# A nanobody against the strands of a DUF1425 protein

A phenylalanine, flanked in its strand by a serine and a glycine, marked the site on the target, a DUF1425 domain-containing protein from Acidobacteriota. All structures and binding effects described here were inferred by computation, and none was measured.

Target sequence: MQFQKAAALFLLLIALAGCRSRYIATTITNDTASPVSVVQVDYPSASFGTQSLAPGQTFSYRFKIQGSGLVKMTWLTADRKEMHANGPTLSEGQEGQLAIHLRANADPTFAFTSINGR

Starting nanobody: EVQLVESGGGLVQPGGSLRLSCAASGFTFSDIFSIGWVRRAPGKGEELVARINLYNGRTSYADSVKGRFTISADISKNTAYLQMNSLRVEDTAVYYCAKILFLANLGRVFILYWGQGTLVTVSS

Backbone model:
């Protein structure tokens, strides 16, 4: 009798853990000496961004990961030039942190750190 | 160098339909952008009536046109469309295709380039 109740509780706890949403915690930092504007990130399940990002400033946003695909980024320079970059390909079920750094005269860096191996 | 050319406007009776087209040059729809349709009615400000995200295909509509207008894009033809059904007199405006950036988490639109516009007149 105790084994059946313990097994049922264990299965319930597994089911609850397996149903939680997964998020990518994103940061975007402007490591240039000039402000940028209209900084946008697109993923199959999310589109988000900030209207402006001053030199040294960081914008943070968490998005729910659904579907698999490329992280895409756009922004405007101080002289209103459109800039584009491709980040990593992420997969549904991934969870962790995506750190993005805008750099002067170079492509942004994208660093993804998974918080689990699941 | 970026150009947006609208077509398909005209005179139509209330309840009628029109399909607007927007041909783009100087950039490709395969890039990460939104295309929007903005209208300007006489004596009124600008209203973003529809937009589409060219990467993930997500759309949004102004409440005034929701359920009646449909935005779409053909990536291979570098062309966007606005299907306008159940037209009303208050839909009378110049309709502009626009290359936009859209911050969905903020509901903010930034217009980068405008087309020349096409006139839609809804009148009995």
């Amino acid at each position: 009798m105790q084994f059946q109740k313990a097994a049922a509780l264990f299965l319930l706890l597994i089911a609850l853990a397996g149903c939680r949403s997964r998020y990518i915690a994103t940061t975007i930092t402007n490591d240039t000496a000039s402000p940028v504007s209209v900084v946008q990130v697109d993923y199959p399940s999310a589109s988000f961004g900030t209207q402006s990002l001053a030199p040294g400033q960081t914008f943070s946003y968490r998005f729910k990961i659904q579907g698999s695909g490329l992280v895409k980024m756009t922004w405007l320079t101080a002289d209103r030039k459109e800039m584009h970059a491709n980040g990593p390909t992420l997969s549904e079920g991934q969870e962790g942190q995506l750190a993005i750094h805008l750099r002067a005269n170079a492509d942004p860096t994208f660093a993804f750190t998974s918080i689990n191996g699941r | 160098e970026v150009q947006l050319v609208e077509s398909g406007g005209g005179l139509v009776q209330p309840g009628g339909s029109l399909r607007l087209s927007c041909a783009a040059s100087g950039f490709t729809f395969s890039d990460i952008f939104s295309i929007g349709w903005v209208r300007r009615a006489p004596g009124k400000g600008e209203e973003l009536v529809a937009r589409i995200n060219l990467y993930n295909g997500r759309t949004s509509y102004a409440d005034s046109v929701k359920g009646r207008f449909t935005i779409s894009a053909d990536i291979s033809k570098n062309t966007a469309y606005l299907q306008m059904n159940s037209l009303r007199v208050e839909d009378t405006a110049v309709y502009y295709c626009a290359k936009i950036l859209f911050l969905a988490n903020l509901g903010r639109v930034f217009i980068l380039y405008w087309g020349q516009g096409t006139l839609v007149t809804v009148s009995s």

Numbering runs sequentially along each chain and follows no antibody scheme. At the start, the binder's CDR3 lay across target Val38, Gln40 and the stretch from Ser47 to Gln51, which includes that phenylalanine, Phe48. CDR2 met target Asp42 through Pro44, while CDR1 reached target Lys72, Thr74 and Glu82.

## CDR3 along the Phe48 strand

The first trial, F102Y, came out about level with the starting design in the prediction and was not kept. Binder residue 102 hydrogen-bonded to target Gln40 through its backbone, which worked with either ring.

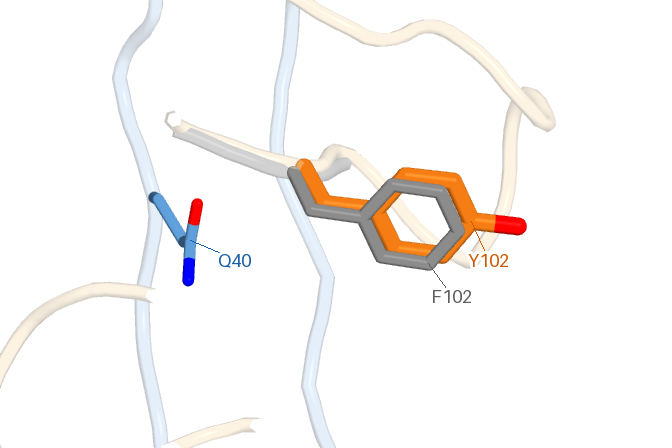
F102Y beside target Gln40, with the old side chain in gray, the new one in orange and the target in blue. Here and below, any dashes link polar atoms that lie close in one sampled model; only those that persist from model to model count as bonds in the text.

T28D+I32P+F102Y+L103P came out ahead and became the running best. Binder Leu103 had spread over target Val38, Gln40 and Gly49 through Gln51, whereas Pro103 sat against Gln40, Phe48 and Gly49. On either side of it, the backbones of Tyr102 and Ala104 gained hydrogen bonds to target Ser47. In CDR1, Pro32 kept target Lys72 and traded Asp42 and Thr74 for His84, while binder Asp28 found no lasting partner. Proline restricts the backbone and may have shaped CDR3 to fit the strand, though no single change could be credited.

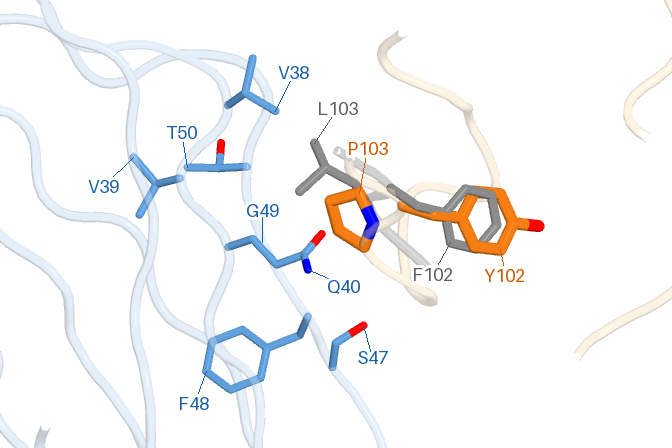
L103P and F102Y with target Gln40, Ser47, Phe48 and Gly49.

Next, P32I+N53S+I100V+P103L fell behind in the prediction. With both prolines reverted, binder Ala104 lost its backbone pairing with target Ser47, and binder Leu106 left target Gly49 and Thr50. In CDR2, Ser53 lacked the asparagine's hydrogen bond to target Asp42. A looser fit along the strand was one plausible cause.

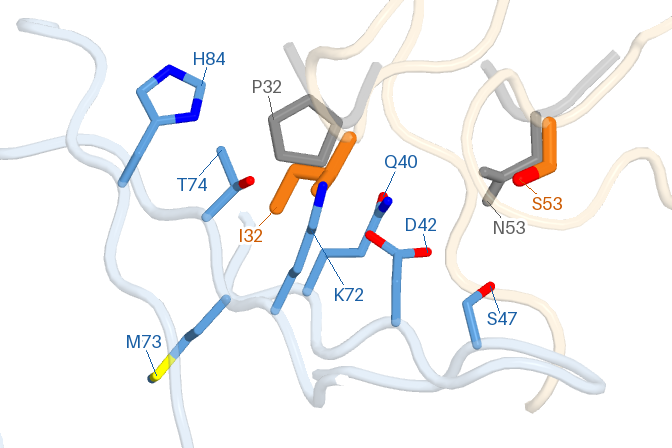
P32I and N53S with target Asp42, Lys72, Met73, Thr74 and His84.

P32N+F33P+L101R+N105D also came out behind. Binder Asp105 preserved the asparagine's contacts with target Phe48, Gly49 and Tyr61, and binder Arg101 added a salt bridge to target Glu82. However, binder Asn32 only grazed target Lys72, and the backbone pairing with target Ser47 disappeared again. An altered CDR1, or the cost of placing a carboxylate against aromatic rings, may have outweighed the gain.

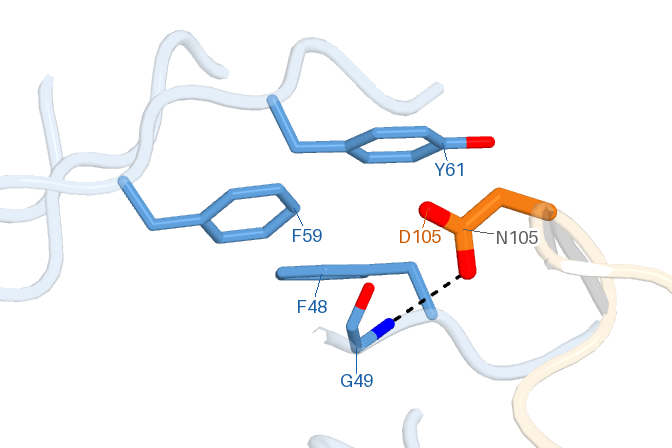
N105D among target Phe48, Gly49, Phe59 and Tyr61.

## CDR3 between Val38 and Glu82

With N53S+L101R, the design came out ahead in the prediction, and both changes were carried forward. Binder Leu101 had rested on target Val38, Gln40 and Thr74. Arginine still lay against Val38 and Thr74, but also hydrogen-bonded to Thr74 and formed a salt bridge with Glu82. Its nonpolar stem and charged tip suited this mixed surface. Because binder Ser53 gave up the bond to target Asp42, arginine seemed the likelier contributor, although it was never tested alone.

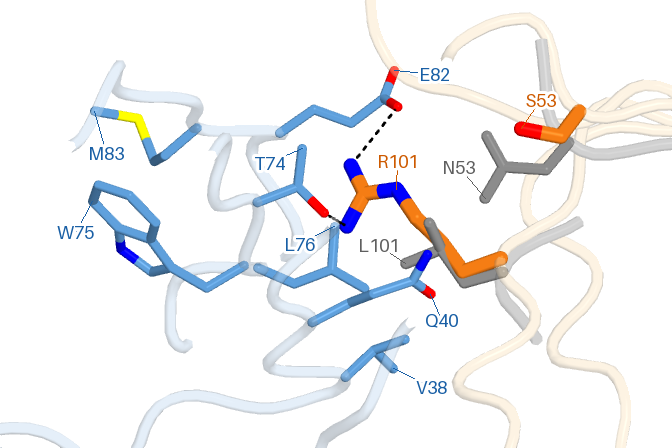
L101R and N53S with target Val38, Gln40, Thr74 and Glu82.

R58Q+R101Y+P103A+R108K landed far behind the new running best. Binder Tyr101 offered target Glu82 a hydrogen bond in place of the salt bridge. The binder's Ala103 scarcely reached the strands, and its Lys108 lost the hydrogen bond to target Gln51, while its Gln58 kept the bond to target Ser45. The damage therefore probably lay in CDR3.

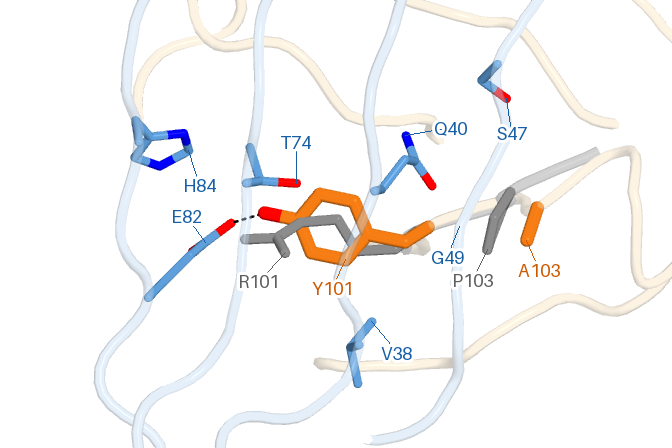
R101Y and P103A with target Val38, Gln40, Gly49, Thr74 and Glu82.

The prediction put P32T+R101Q+P103V+L112N far behind as well. Binder Gln101 hydrogen-bonded to target Val38, Gln40 and Thr74, but had no charge to pair with Glu82. Binder Val103 lost contact with target Gln40, and the backbone pairing with target Ser47 broke. The added neutral hydrogen bonds apparently did not compensate.

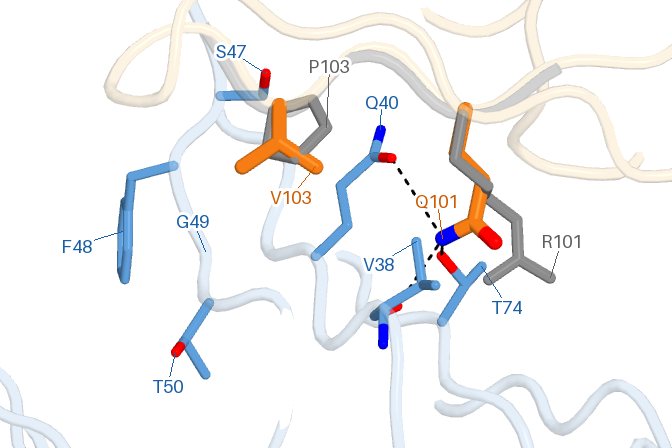
R101Q and P103V with target Val38, Gln40, Phe48, Gly49 and Thr74.

P32I+I100V+R101F+P103L likewise finished far behind. Binder Phe101 covered target Val38 and Thr74 without either of arginine's polar interactions. With leucine back at binder position 103, neighboring Ala104 lost its hydrogen bonds to target Ser47. Nonpolar bulk seemed a poor substitute for these bonds.

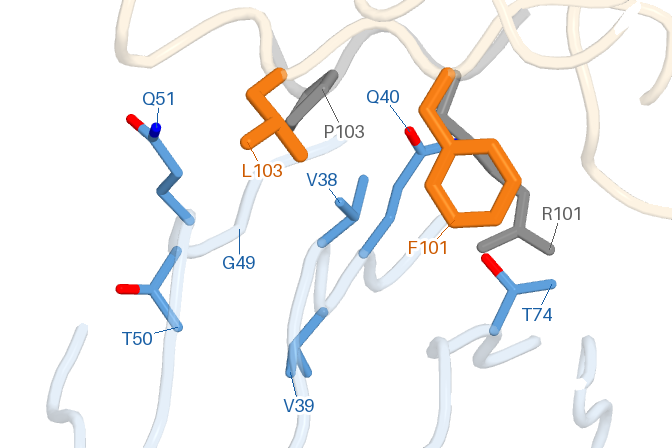
R101F and P103L with target Val38, Gln40, Gly49, Thr50 and Thr74.

## The Pro44 loop and its neighboring strands

P32Y+Y55M came out behind in the prediction. In CDR2, Tyr55 had lain against target Asp42, Tyr43, Pro44 and Lys72 while hydrogen-bonding to the backbone of Leu70. Methionine retained only Asp42 and Tyr43. Binder Tyr32 also lost the proline's contact with target Lys72, so either change could have been responsible.

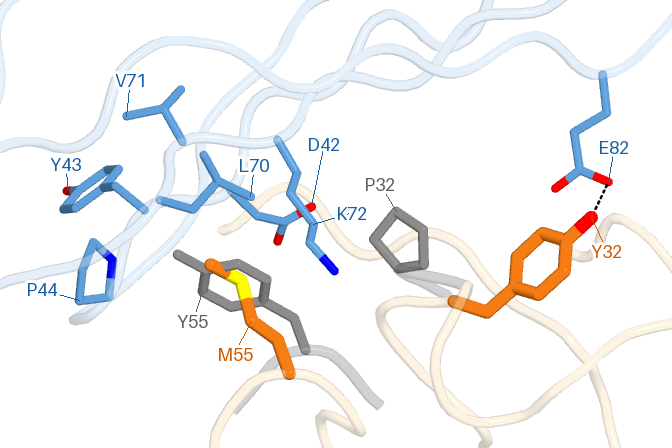
Y55M and P32Y with target Asp42, Tyr43, Pro44, Leu70 and Lys72.

A104S+R108K roughly tied with the running best, which stayed in place. Binder Ser104 added a side-chain hydrogen bond to target Ser47, and binder Lys108 this time held the bond to target Gln51. Contacts lost with target Ser45 and Gly49 may have offset the addition.

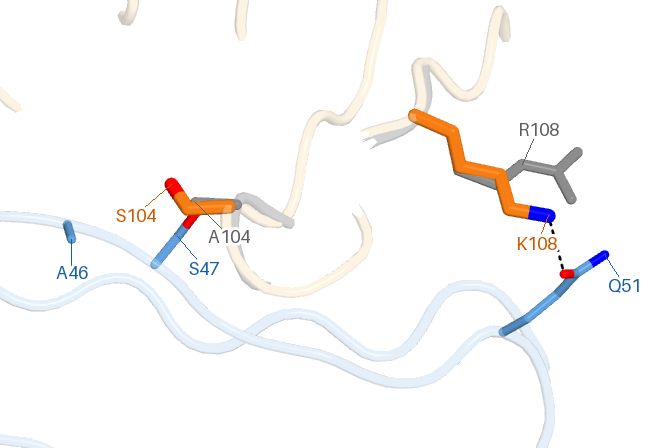
A104S and R108K with target Ala46, Ser47 and Gln51.

For P32L+F33L+Y55R+P103A, the predicted result was far behind. Binder Arg55 bonded to the backbones of target Asp42 and Leu70 but no longer leaned on Lys72, whose positive charge might have made it an awkward neighbor. Binder Ala103 again made only glancing contact, and a hydrogen bond from binder Ala104 to target Ser47 was lost.

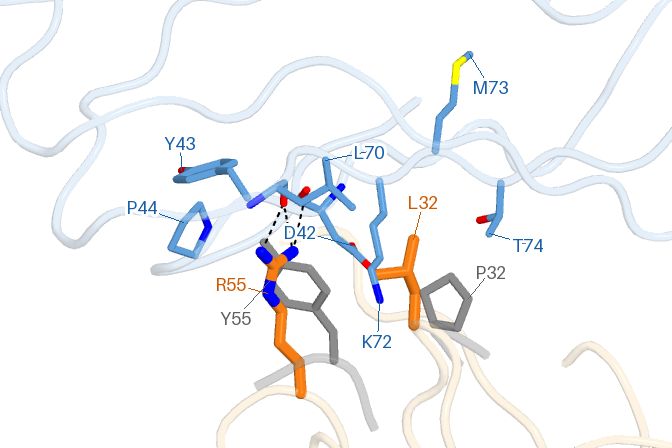
Y55R and P32L with target Asp42, Pro44, Leu70, Lys72 and Thr74.

Y55L+P103M came out far behind too. Of the tyrosine's partners, binder Leu55 kept only target Asp42. Binder Met103 reached target Val38, Gln40, Gly49 and Thr50, yet the backbone on either side lost its bonds to target Gln40 and Ser47. This suggested that loop shape mattered more there than side-chain reach.

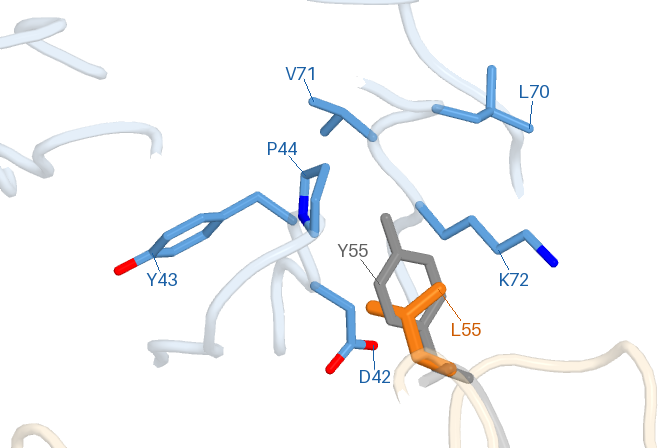
Y55L with target Asp42, Tyr43, Pro44, Leu70 and Lys72.

## The base and tip of CDR3

I100V alone left the prediction essentially unchanged and was not adopted. Neither side chain made lasting contact with the target, consistent with the removal of one methyl group mattering little.

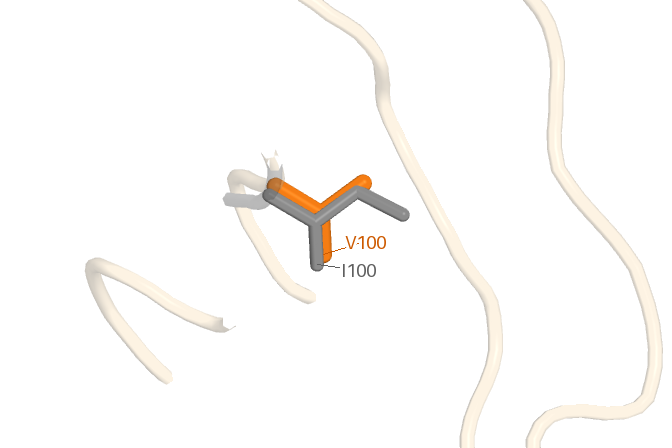
I100V, with no target residue near enough to be drawn.

F33R+R58H+P103G+N105Y dropped far behind. The complex could not be modelled reliably, so there were no new contacts to explain the result. In the running best, binder Pro103 and Asn105 both met target Phe48 and Gly49, a fit that flexible glycine and bulky tyrosine might have disturbed.

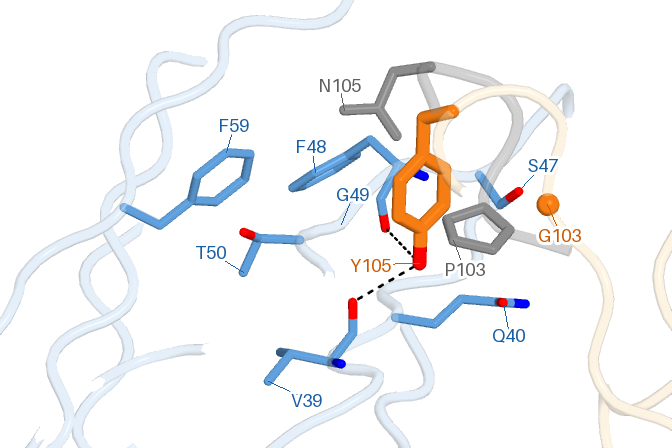
N105Y and P103G with target Gln40, Ser47, Phe48, Gly49 and Phe59.

F33R+N56F+P103N+N105V also came out far behind, again without a trustworthy placement on the target. Phenylalanine and valine side chains could not have supplied the hydrogen bonds that binder Asn56 and Asn105 made to the backbones of target Pro44 and Gly49. This trial shared F33R with the previous one, however, so the cause remained open.

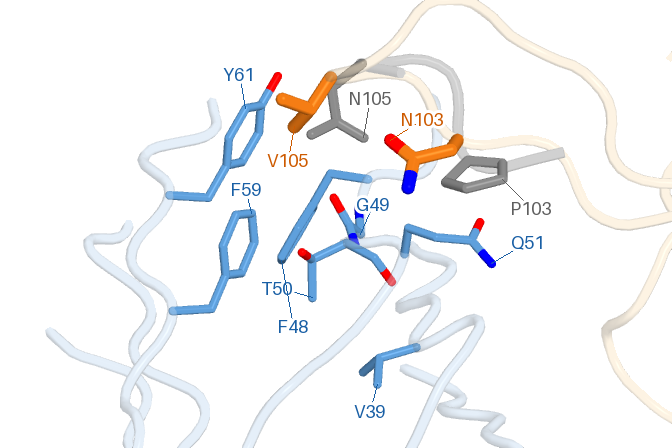
P103N and N105V with target Phe48, Gly49, Thr50 and Tyr61.

## The edge around Lys72, Glu82 and His84

The single change Y113R came out ahead in the prediction and became the running best. At the end of CDR3, Tyr113 had only brushed target Glu82, whereas arginine formed a salt bridge with it. Binder Arg101 gave up its own bridge but stayed on target Val38 and Thr74. CDR1 gained hydrogen bonds from Asp28 to target His84 and from the Ser30 backbone to target Lys72, although binder Asp31 came close to the like charge of target Glu82. The benefit may have come from both the new charge pair and these CDR1 contacts.

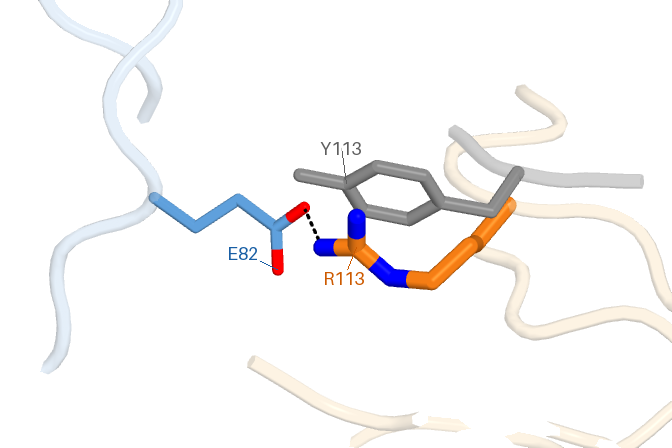
Y113R beside target Glu82.

S30E+N56S+R58W+Y102T ended up behind. Binder Glu30 gained a salt bridge to target Lys72 and a hydrogen bond to target Asn86, and binder Thr102 preserved the backbone bonds. In CDR2, though, Ser56 lost the hydrogen bond to target Pro44, and Trp58 found no stable partner. That loss, or binder Glu1 approaching target Glu82, may have outweighed the gains.

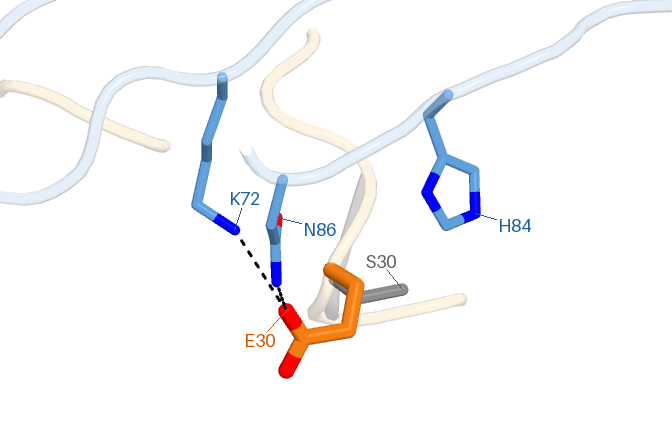
S30E with target Lys72, His84 and Asn86.

## The interface as a whole

The best design overall carried T28D+I32P+N53S+L101R+F102Y+L103P+Y113R. It came out far ahead of the start in the prediction, with a confidently modelled interface.

Final nanobody: EVQLVESGGGLVQPGGSLRLSCAASGFDFSDPFSIGWVRRAPGKGEELVARISLYNGRTSYADSVKGRFTISADISKNTAYLQMNSLRVEDTAVYYCAKIRYPANLGRVFILRWGQGTLVTVSS

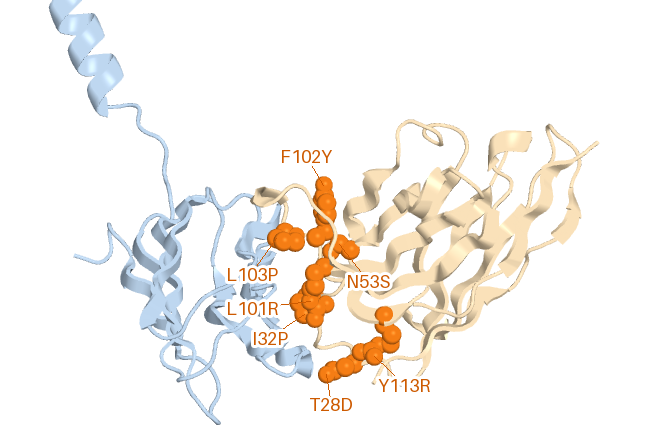
The final complex, with the target in pale blue, the binder in pale orange and side chains that differ from the start as orange spheres.

The predictions favored a CDR3 whose backbone hydrogen-bonded to target Gln40 and Ser47, with proline at binder position 103 and asparagine at 105 against target Phe48. Every design that replaced Pro103 fell behind, though each carried other changes too. Binder position 102 accepted phenylalanine or tyrosine, and 104 accepted alanine or serine.

They also favored positive charge near target Glu82, supplied by binder Lys99 and Arg113, with Y113R the only gain isolated by a single change. Elsewhere on the binder, the preferred designs had arginine at 101 and tyrosine at 55, each combining packing with hydrogen bonding, along with Pro32 against target Lys72 and Asn56 at target Pro44. On this computed evidence, the things to avoid were replacing Pro103 or Tyr55, making position 101 neutral, and adding side-chain contacts at the expense of the backbone bonds along the strand.